The binder covers an exposed strand edge of TsaE, a tRNA threonylcarbamoyladenosine biosynthesis protein from Hyphomonadaceae, along with neighbouring loops and an acidic helical stretch. It is a 69-residue minibinder whose fourth strand pairs with that edge. All structures and binding effects described here are predicted, and none has been measured.

Target sequence: MKLTYRVEDEARTLELGAAMAGLLKPGDVITLHGGLGVGKTTFTRGLVRALVPDVEEVPSPTYTLVQAYDAPDFPVWHFDLYRLESPDEMEEIGWDETPEGVAIVEWPEKAGKHLPAWRLDIVFDFEGEHRLVSLEPHGEDWQRRCDEFQF

Starting binder, the first lead: GFNDELTEQEKAVLEEVIETGEPVEYRAGNSLYMIRYSKKPYGYVRKFFLRPDGKFRFVRVWRLRDLLQ

Predicted starting complex, target first:
Amino acid sequence: MKLTYRVEDEARTLELGAAMAGLLKPGDVITLHGGLGVGKTTFTRGLVRALVPDVEEVPSPTYTLVQAYDAPDFPVWHFDLYRLESPDEMEEIGWDETPEGVAIVEWPEKAGKHLPAWRLDIVFDFEGEHRLVSLEPHGEDWQRRCDEFQF
Amino acid sequence: GFNDELTEQEKAVLEEVIETGEPVEYRAGNSLYMIRYSKKPYGYVRKFFLRPDGKFRFVRVWRLRDLLQ
Repeated sequence: MKLTYRVEDEARTLELGAAMAGLLKPGDVITLHGGLGVGKTTFTRGLVRALVPDVEEVPSPTYTLVQAYDAPDFPVWHFDLYRLESPDEMEEIGWDETPEGVAIVEWPEKAGKHLPAWRLDIVFDFEGEHRLVSLEPHGEDWQRRCDEFQF
Repeated sequence: GFNDELTEQEKAVLEEVIETGEPVEYRAGNSLYMIRYSKKPYGYVRKFFLRPDGKFRFVRVWRLRDLLQ
């Protein structure tokens, strides 16, 4: 299994997101870790575009806490928790609905106890002008899906 | 006023929501939307899309104070 990918530019980050979309099932939670500008939103854009072919925009989440997308197979929620002030707010921004579909979570450390044990963590690191993107599966099902993933 | 996170139309709608205390429906292109503001507990502004079946679907959430200039 290959857990770390070198990603040269924005186009490859979009492609990685699109490729990852094929692994997803209702109930999945994916967390995105890394600093500002590392590629988390670009990855999310690629993933959402793959799941929601008619999506008009995947906005930059400067002030948006949650954006929901009505994908054909299951709903997709994009959480950007940068501005979240307490984990207690998670229920008020729709977290309890996410088992019906897929949740993509930026700044996941803000969620506290709400993050499920069974999830995929994706870690973005700078490497010069490139990025290293590491898949960190939690649970047997995620491990099997990541073992099968080709990028 | 409100910052550039909102469109000019959304700013006007949100002003009406705050002034009246009621959700406001509005049309943008061929789509119907609704903005609602819940002051408590966290001051959330929620935007919904009206589906063809007549139900509103959640679209976006902001905290009101993050929308202020």

## Mutant 1: V59A

In the prediction, the V59A variant looks like neither a better nor a worse binder than the starting design. Binder Val59, on strand 4, makes a backbone hydrogen bond with target Ala68. That bond needs no particular side chain, and alanine keeps it. The mutation is not carried forward.

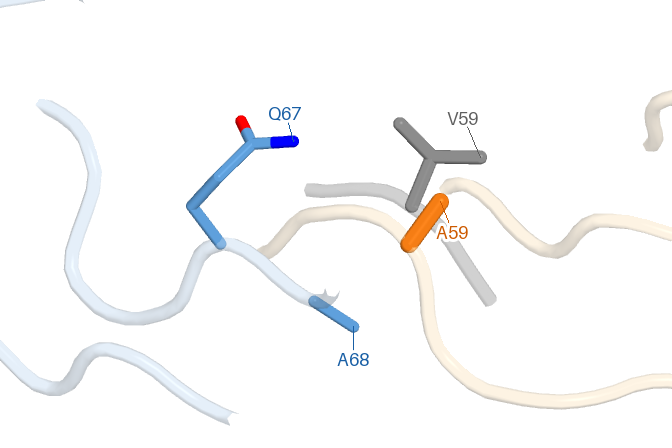
V59A beside target Gln67 and Ala68, with the old side chain gray, the new one orange and target residues blue. These views use one predicted model apiece and draw its polar contacts as dashes; the discussion ignores those that don't recur across predictions.

## Mutant 2: Y44L

Carrying Y44L, the binder is predicted to bind better than the current lead. On binder strand 3, Tyr44 rests against target Leu65, Glu92 and Ile93 and hydrogen-bonds to Glu89. Leucine keeps only the Glu92 contact. A smaller side chain may fit more comfortably, but the contacts alone do not explain the gain. This mutant becomes the lead.

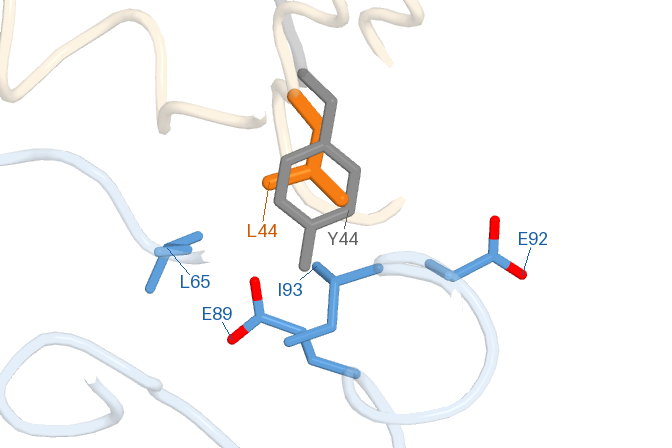
Y44L with target Leu65, Glu89, Glu92 and Ile93.

## Mutant 3: V59A

Incorporating V59A into the new lead is not expected to alter affinity. Alanine preserves the pairing with target Ala68 and adds a backbone hydrogen bond to target Gln67, while binder Phe49 meets target Asp70. These additions bring no clear benefit, and valine stays.

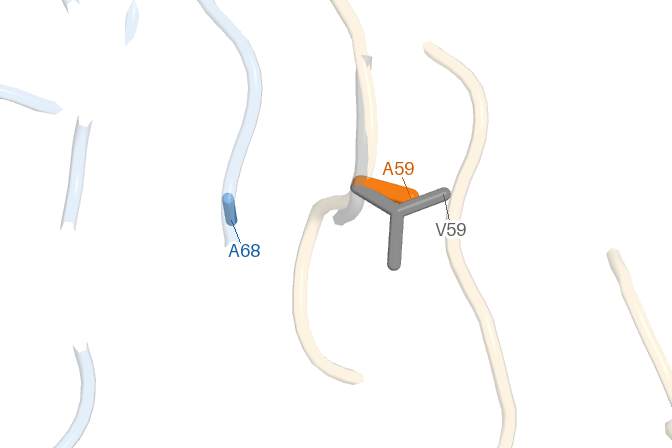
V59A next to target Ala68.

## Mutant 4: R57G and F58A

The R57G, F58A variant is modelled as a worse binder than the current lead. On strand 4, binder Arg57 loses its salt bridge to target Asp70. Binder Phe58 lies against target Val66, Gly94 and Glu97, whereas alanine only grazes target Ala68. Lost charge pairing, lost packing or the flexibility of glycine within a strand could each contribute. Neither mutation is kept.

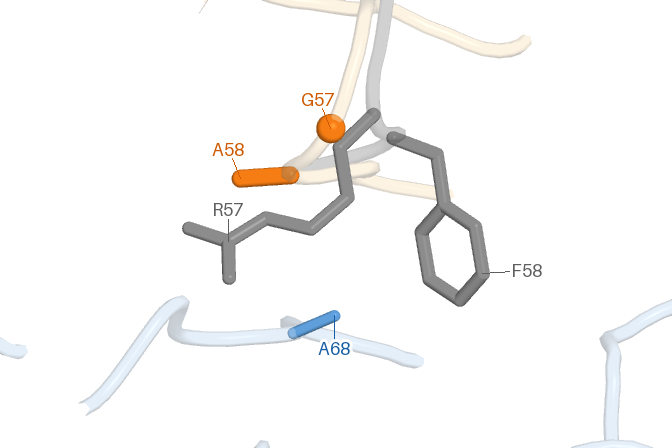
F58A and R57G near target Ala68, with the old binder laid onto the new pose.

## Mutant 5: E5Q

With E5Q, the binder is predicted to bind less well than the current lead. Binder Glu5, in a loop, touches target Pro61 and Tyr63 and hydrogen-bonds to both the backbone and side chain of target Thr64. Glutamine retains only the Tyr63 contact. The two residues are similar in size, which suggests that the charged carboxylate is the better hydrogen-bond acceptor here. Glutamate stays.

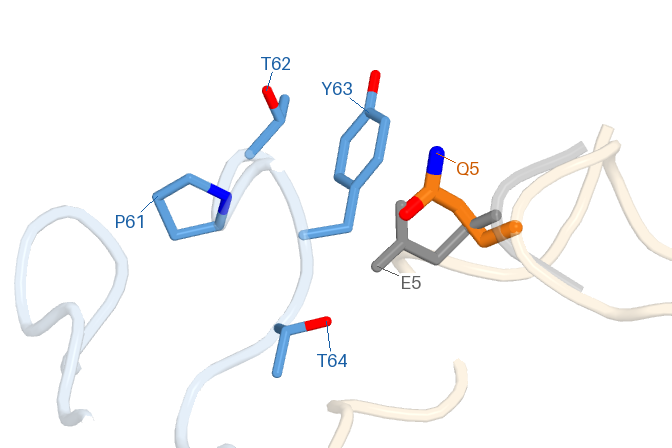
E5Q beside target Pro61, Thr62, Tyr63 and Thr64.

## Mutant 6: F49K and F58I

Incorporating F49K and F58I is expected to boost affinity. Binder Phe49, on strand 3, has no lasting contact with the target, but lysine forms a salt bridge with target Asp70. At binder position 58, isoleucine trades the ring's contacts with target Val66, Gly94 and Glu97 for nonpolar packing against Ile93.

Nearby, binder Tyr42, Val59 and Arg60 gain packing against target Asp88, Ala68 and Thr64, respectively, while binder Leu44 leaves target Glu92. Either mutation could account for the improvement, and both enter the lead.

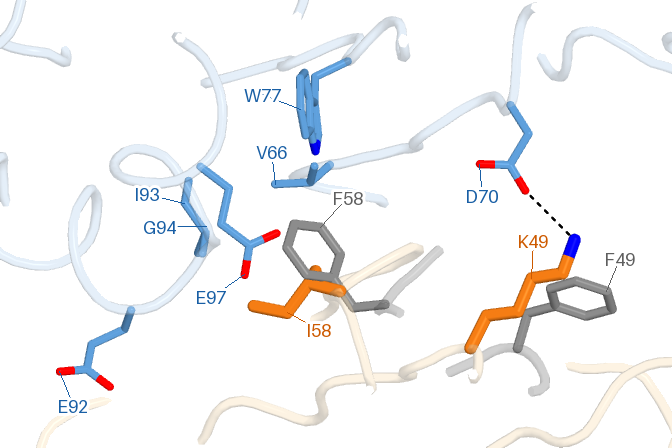
F58I and F49K with target Val66, Asp70, Trp77, Glu92, Ile93, Gly94 and Glu97.

## Mutant 7: E5D

The E5D variant looks level with the current lead in predicted binding. Although shorter, aspartate still touches target Tyr63 and hydrogen-bonds to Thr64, and binder Asn3 also settles against that tyrosine. Read alongside E5Q, this suggests that the acidic group matters more than its reach. The lead is unchanged.

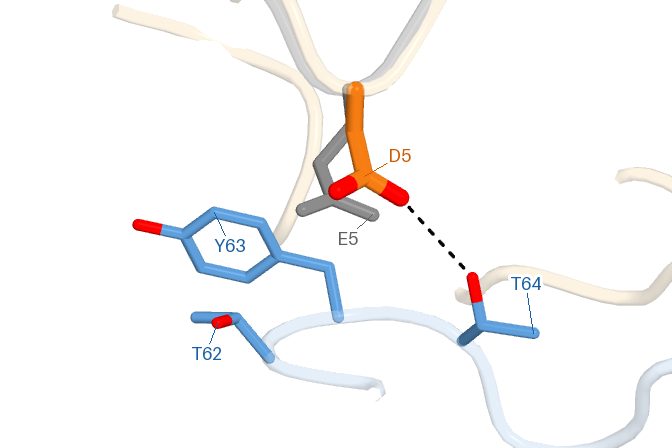
E5D beside target Thr62, Tyr63 and Thr64.

## Mutant 8: R46Y, V59T and D66F

Carrying R46Y, V59T and D66F, the binder is predicted to bind far worse than the current lead. At binder position 46, on strand 3, tyrosine keeps the hydrogen bond to the backbone of target Glu92 but loses the salt bridge. Binder Thr59 keeps the pairing with target Ala68 without valine's packing. Binder Asp66, in the final loop, touches target Tyr63 and forms a salt bridge with Arg83, and phenylalanine holds neither.

Other contacts also go, including a salt bridge from binder Arg57 to target Glu100. Losing several charge pairs plausibly explains the large drop, though no single mutation can be blamed. All are set aside.

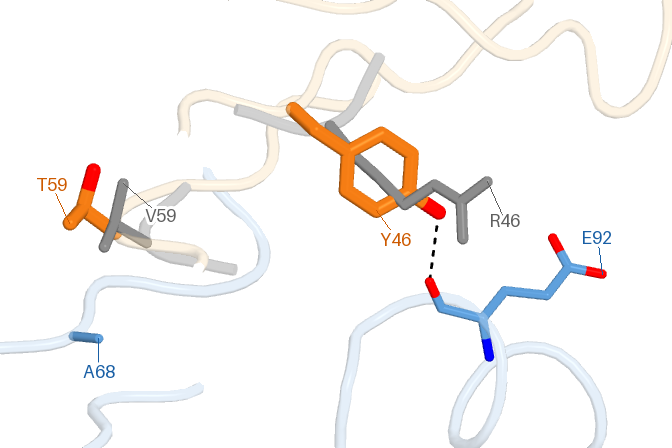
V59T and R46Y with target Ala68 and Glu92.

## Mutant 9: N3I

Incorporating N3I leaves the computed affinity about the same. Binder Asn3, in a loop, only brushes target Tyr63, while isoleucine packs against it. At target Thr64, binder Glu5 gains a hydrogen bond to the backbone and binder Arg60 loses its packing. The extra nonpolar contact seems to add little overall, and asparagine stays.

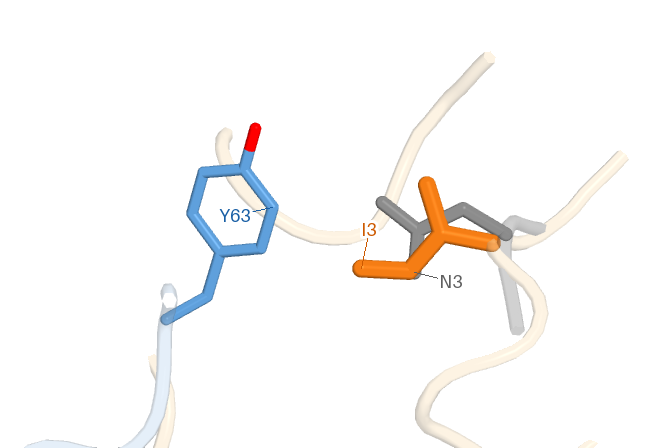
N3I next to target Tyr63.

## Mutant 10: Y42R, R57E and R60E

The Y42R, R57E, R60E variant is modelled as a weaker binder than the current lead. Binder Tyr42, in a loop, spans target Asp88, Glu89 and Glu92, while arginine touches only Glu89. Glutamate at binder position 57 gives up the salt bridge to target Glu100 and sits near the like-charged Asp70. At binder position 60, it loses the hydrogen bonds to target Thr64 and Gln67.

Binder Arg46 also loses its salt bridge, and binder Arg51 switches from target Asp70 to Glu100. Adding acids against an acidic surface is a likely cause, though the mutations are not tested separately. None is kept.

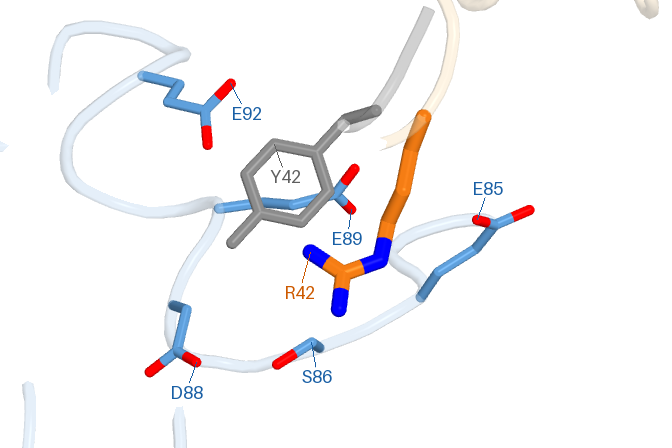
Y42R with target Glu85, Ser86, Asp88, Glu89 and Glu92.

## Mutant 11: V61L

With V61L, the binder is predicted to bind much like the current lead. On strand 4, both residues pair with the backbone of target Leu65 and Val66 and nestle against those residues and Ile93. Elsewhere, some contacts form while binder Lys49 and Arg57 lose their salt bridges. This nonpolar patch appears to accept either side chain, and valine stays.

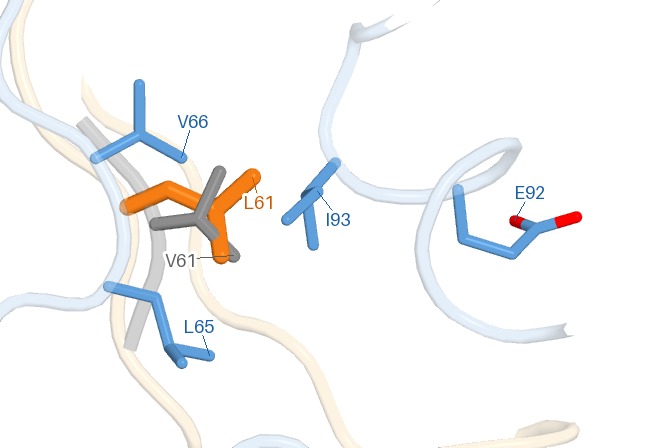
V61L among target Leu65, Val66, Glu92 and Ile93.

## Mutant 12: K49R, V61L and D66Y

Incorporating K49R, V61L and D66Y is expected to reduce affinity. Binder Arg49 preserves the salt bridge to target Asp70, and binder Leu61 keeps valine's contacts. Binder Tyr66 lies against target Tyr63 and Arg83 but cannot form aspartate's salt bridge. Since V61L alone is neutral and K49R conserves charge, D66Y is the likeliest cause, although binder Tyr42, Ile58 and Val59 also lose some packing. The lead stands.

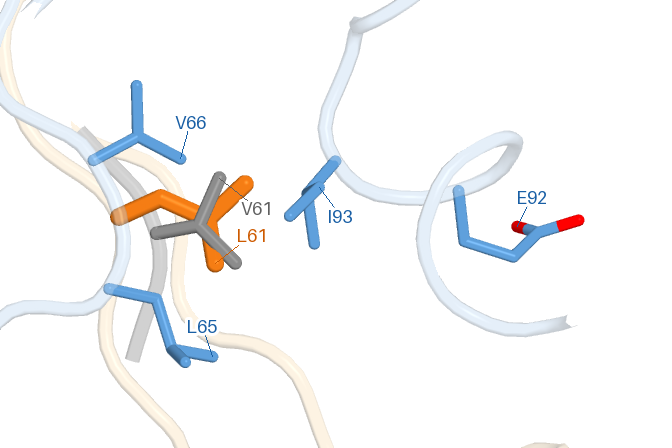
V61L in this combination, with target Leu65, Val66, Glu92 and Ile93.

## Mutant 13: D66L

In the prediction, the D66L variant looks like a worse binder than the current lead. Leucine touches target Tyr63 and Arg83, but the salt bridge is gone, and binder Tyr42 slips from target Asp88. This mutant isolates position 66, suggesting that packing cannot replace a negative charge opposite the target's arginine. Aspartate stays.

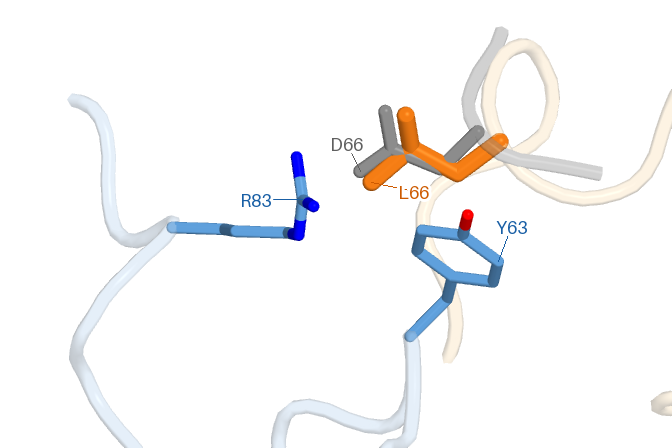
D66L beside target Tyr63 and Arg83.

## Mutant 14: V59A

Carrying V59A, the binder is now predicted to bind better than the current lead. Alanine keeps the backbone bond to target Ala68 and gives up valine's packing there, so the contacts offer no explanation. The same mutation is neutral in the leads lacking F49K and F58I, so its effect may depend on those neighbours. Ala59 joins the lead.

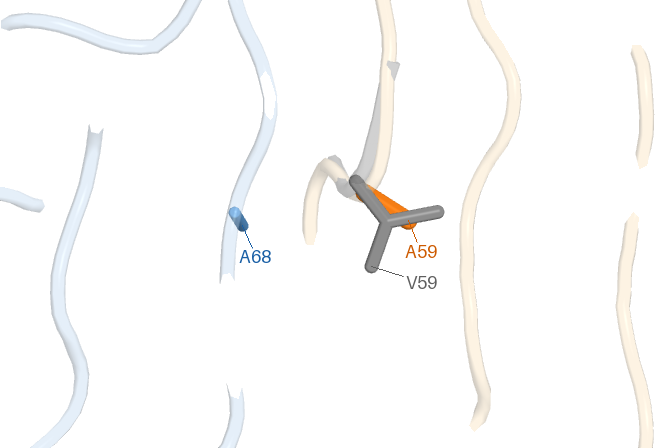
V59A facing target Ala68.

## Mutant 15: R60A, R63M and D66W

Incorporating R60A, R63M and D66W is expected to reduce affinity sharply. Binder Ala60 loses arginine's hydrogen bonds to target Thr64 and Gln67. Binder Arg63, also on strand 4, forms salt bridges with target Glu85 and Glu89 and hydrogen-bonds to the Arg83 backbone, whereas methionine only touches target Leu65. Binder Trp66 contacts target Tyr63 and Arg83 without a salt bridge. The combined loss of polar contacts probably drives the fall, and none of the mutations is kept.

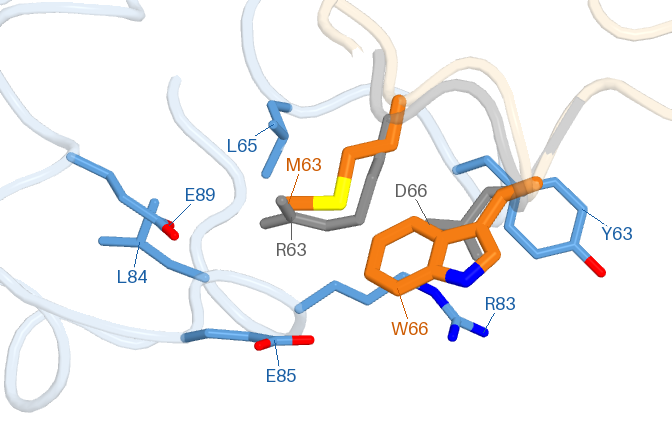
R63M and D66W with target Tyr63, Leu65, Arg83, Leu84, Glu85 and Glu89.

## Mutant 16: R46K, R51K and W62L

The R46K, R51K, W62L variant is modelled as a better binder than the current lead. On strand 3, binder Lys46 and Lys51 preserve the salt bridges to target Glu92 and Asp70, respectively. Lys46 also packs against that glutamate and hydrogen-bonds to its backbone. On strand 4, binder Leu62 stays against target Tyr63 and replaces tryptophan's hydrogen bond to Thr64 with packing. Binder Arg60 loses its hydrogen bond to target Gln67. Smaller side chains of similar character may fit better, but the credit cannot be divided. All three are kept.

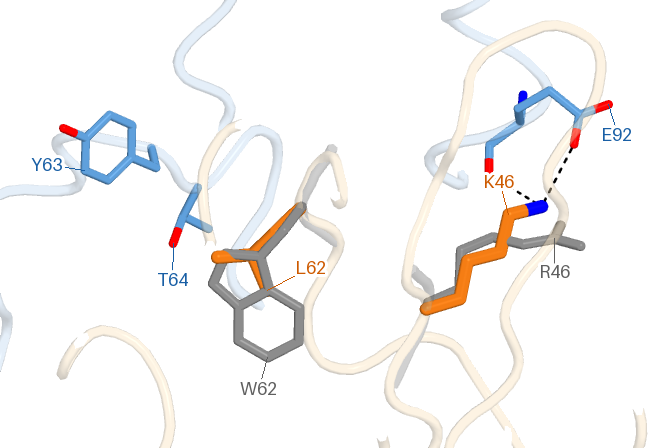
W62L and R46K with target Tyr63, Thr64 and Glu92.

## What the target asks of a binder

Mutant 16 is the best design overall, combining Y44L, R46K, F49K, R51K, F58I, V59A and W62L. It is predicted to bind far better than the start, and its interface is modelled with confidence.

Final binder: GFNDELTEQEKAVLEEVIETGEPVEYRAGNSLYMIRYSKKPYGLVKKFKLKPDGKFRIARVLRLRDLLQ

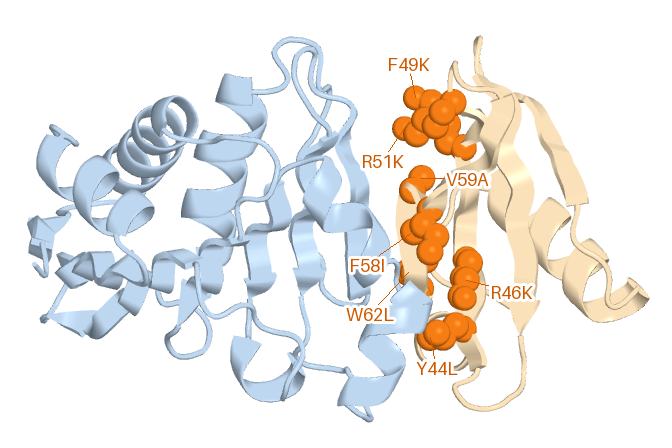
The final complex, with the target pale blue, the binder pale orange and side chains that differ from the start as orange spheres.

The predictions favor a binder strand that pairs through positions 59 and 61 with the backbone of target Leu65, Val66 and Ala68. Alanine suits binder position 59 in the later lead, and valine or leucine suits 61. Aliphatic side chains do well nearby: leucine improves on tyrosine at 44, while binder Ile58 against target Ile93 and binder Leu62 against target Tyr63 are supported only in combinations.

Around this core, the predictions favor complementary charges. Basic binder residues face target Glu92 from position 46, Asp70 from 49 and 51, Glu100 from 57, and Glu85 and Glu89 from 63, while binder Arg60 hydrogen-bonds to target Thr64. Acids are preferred at binder position 66, opposite target Arg83, and at position 5, although in the final model Glu5 keeps only its packing against target Tyr63. The changes to avoid are neutralizing those two acids and, judging from the combined mutants, removing or reversing the positive charges that face the target's acidic surface.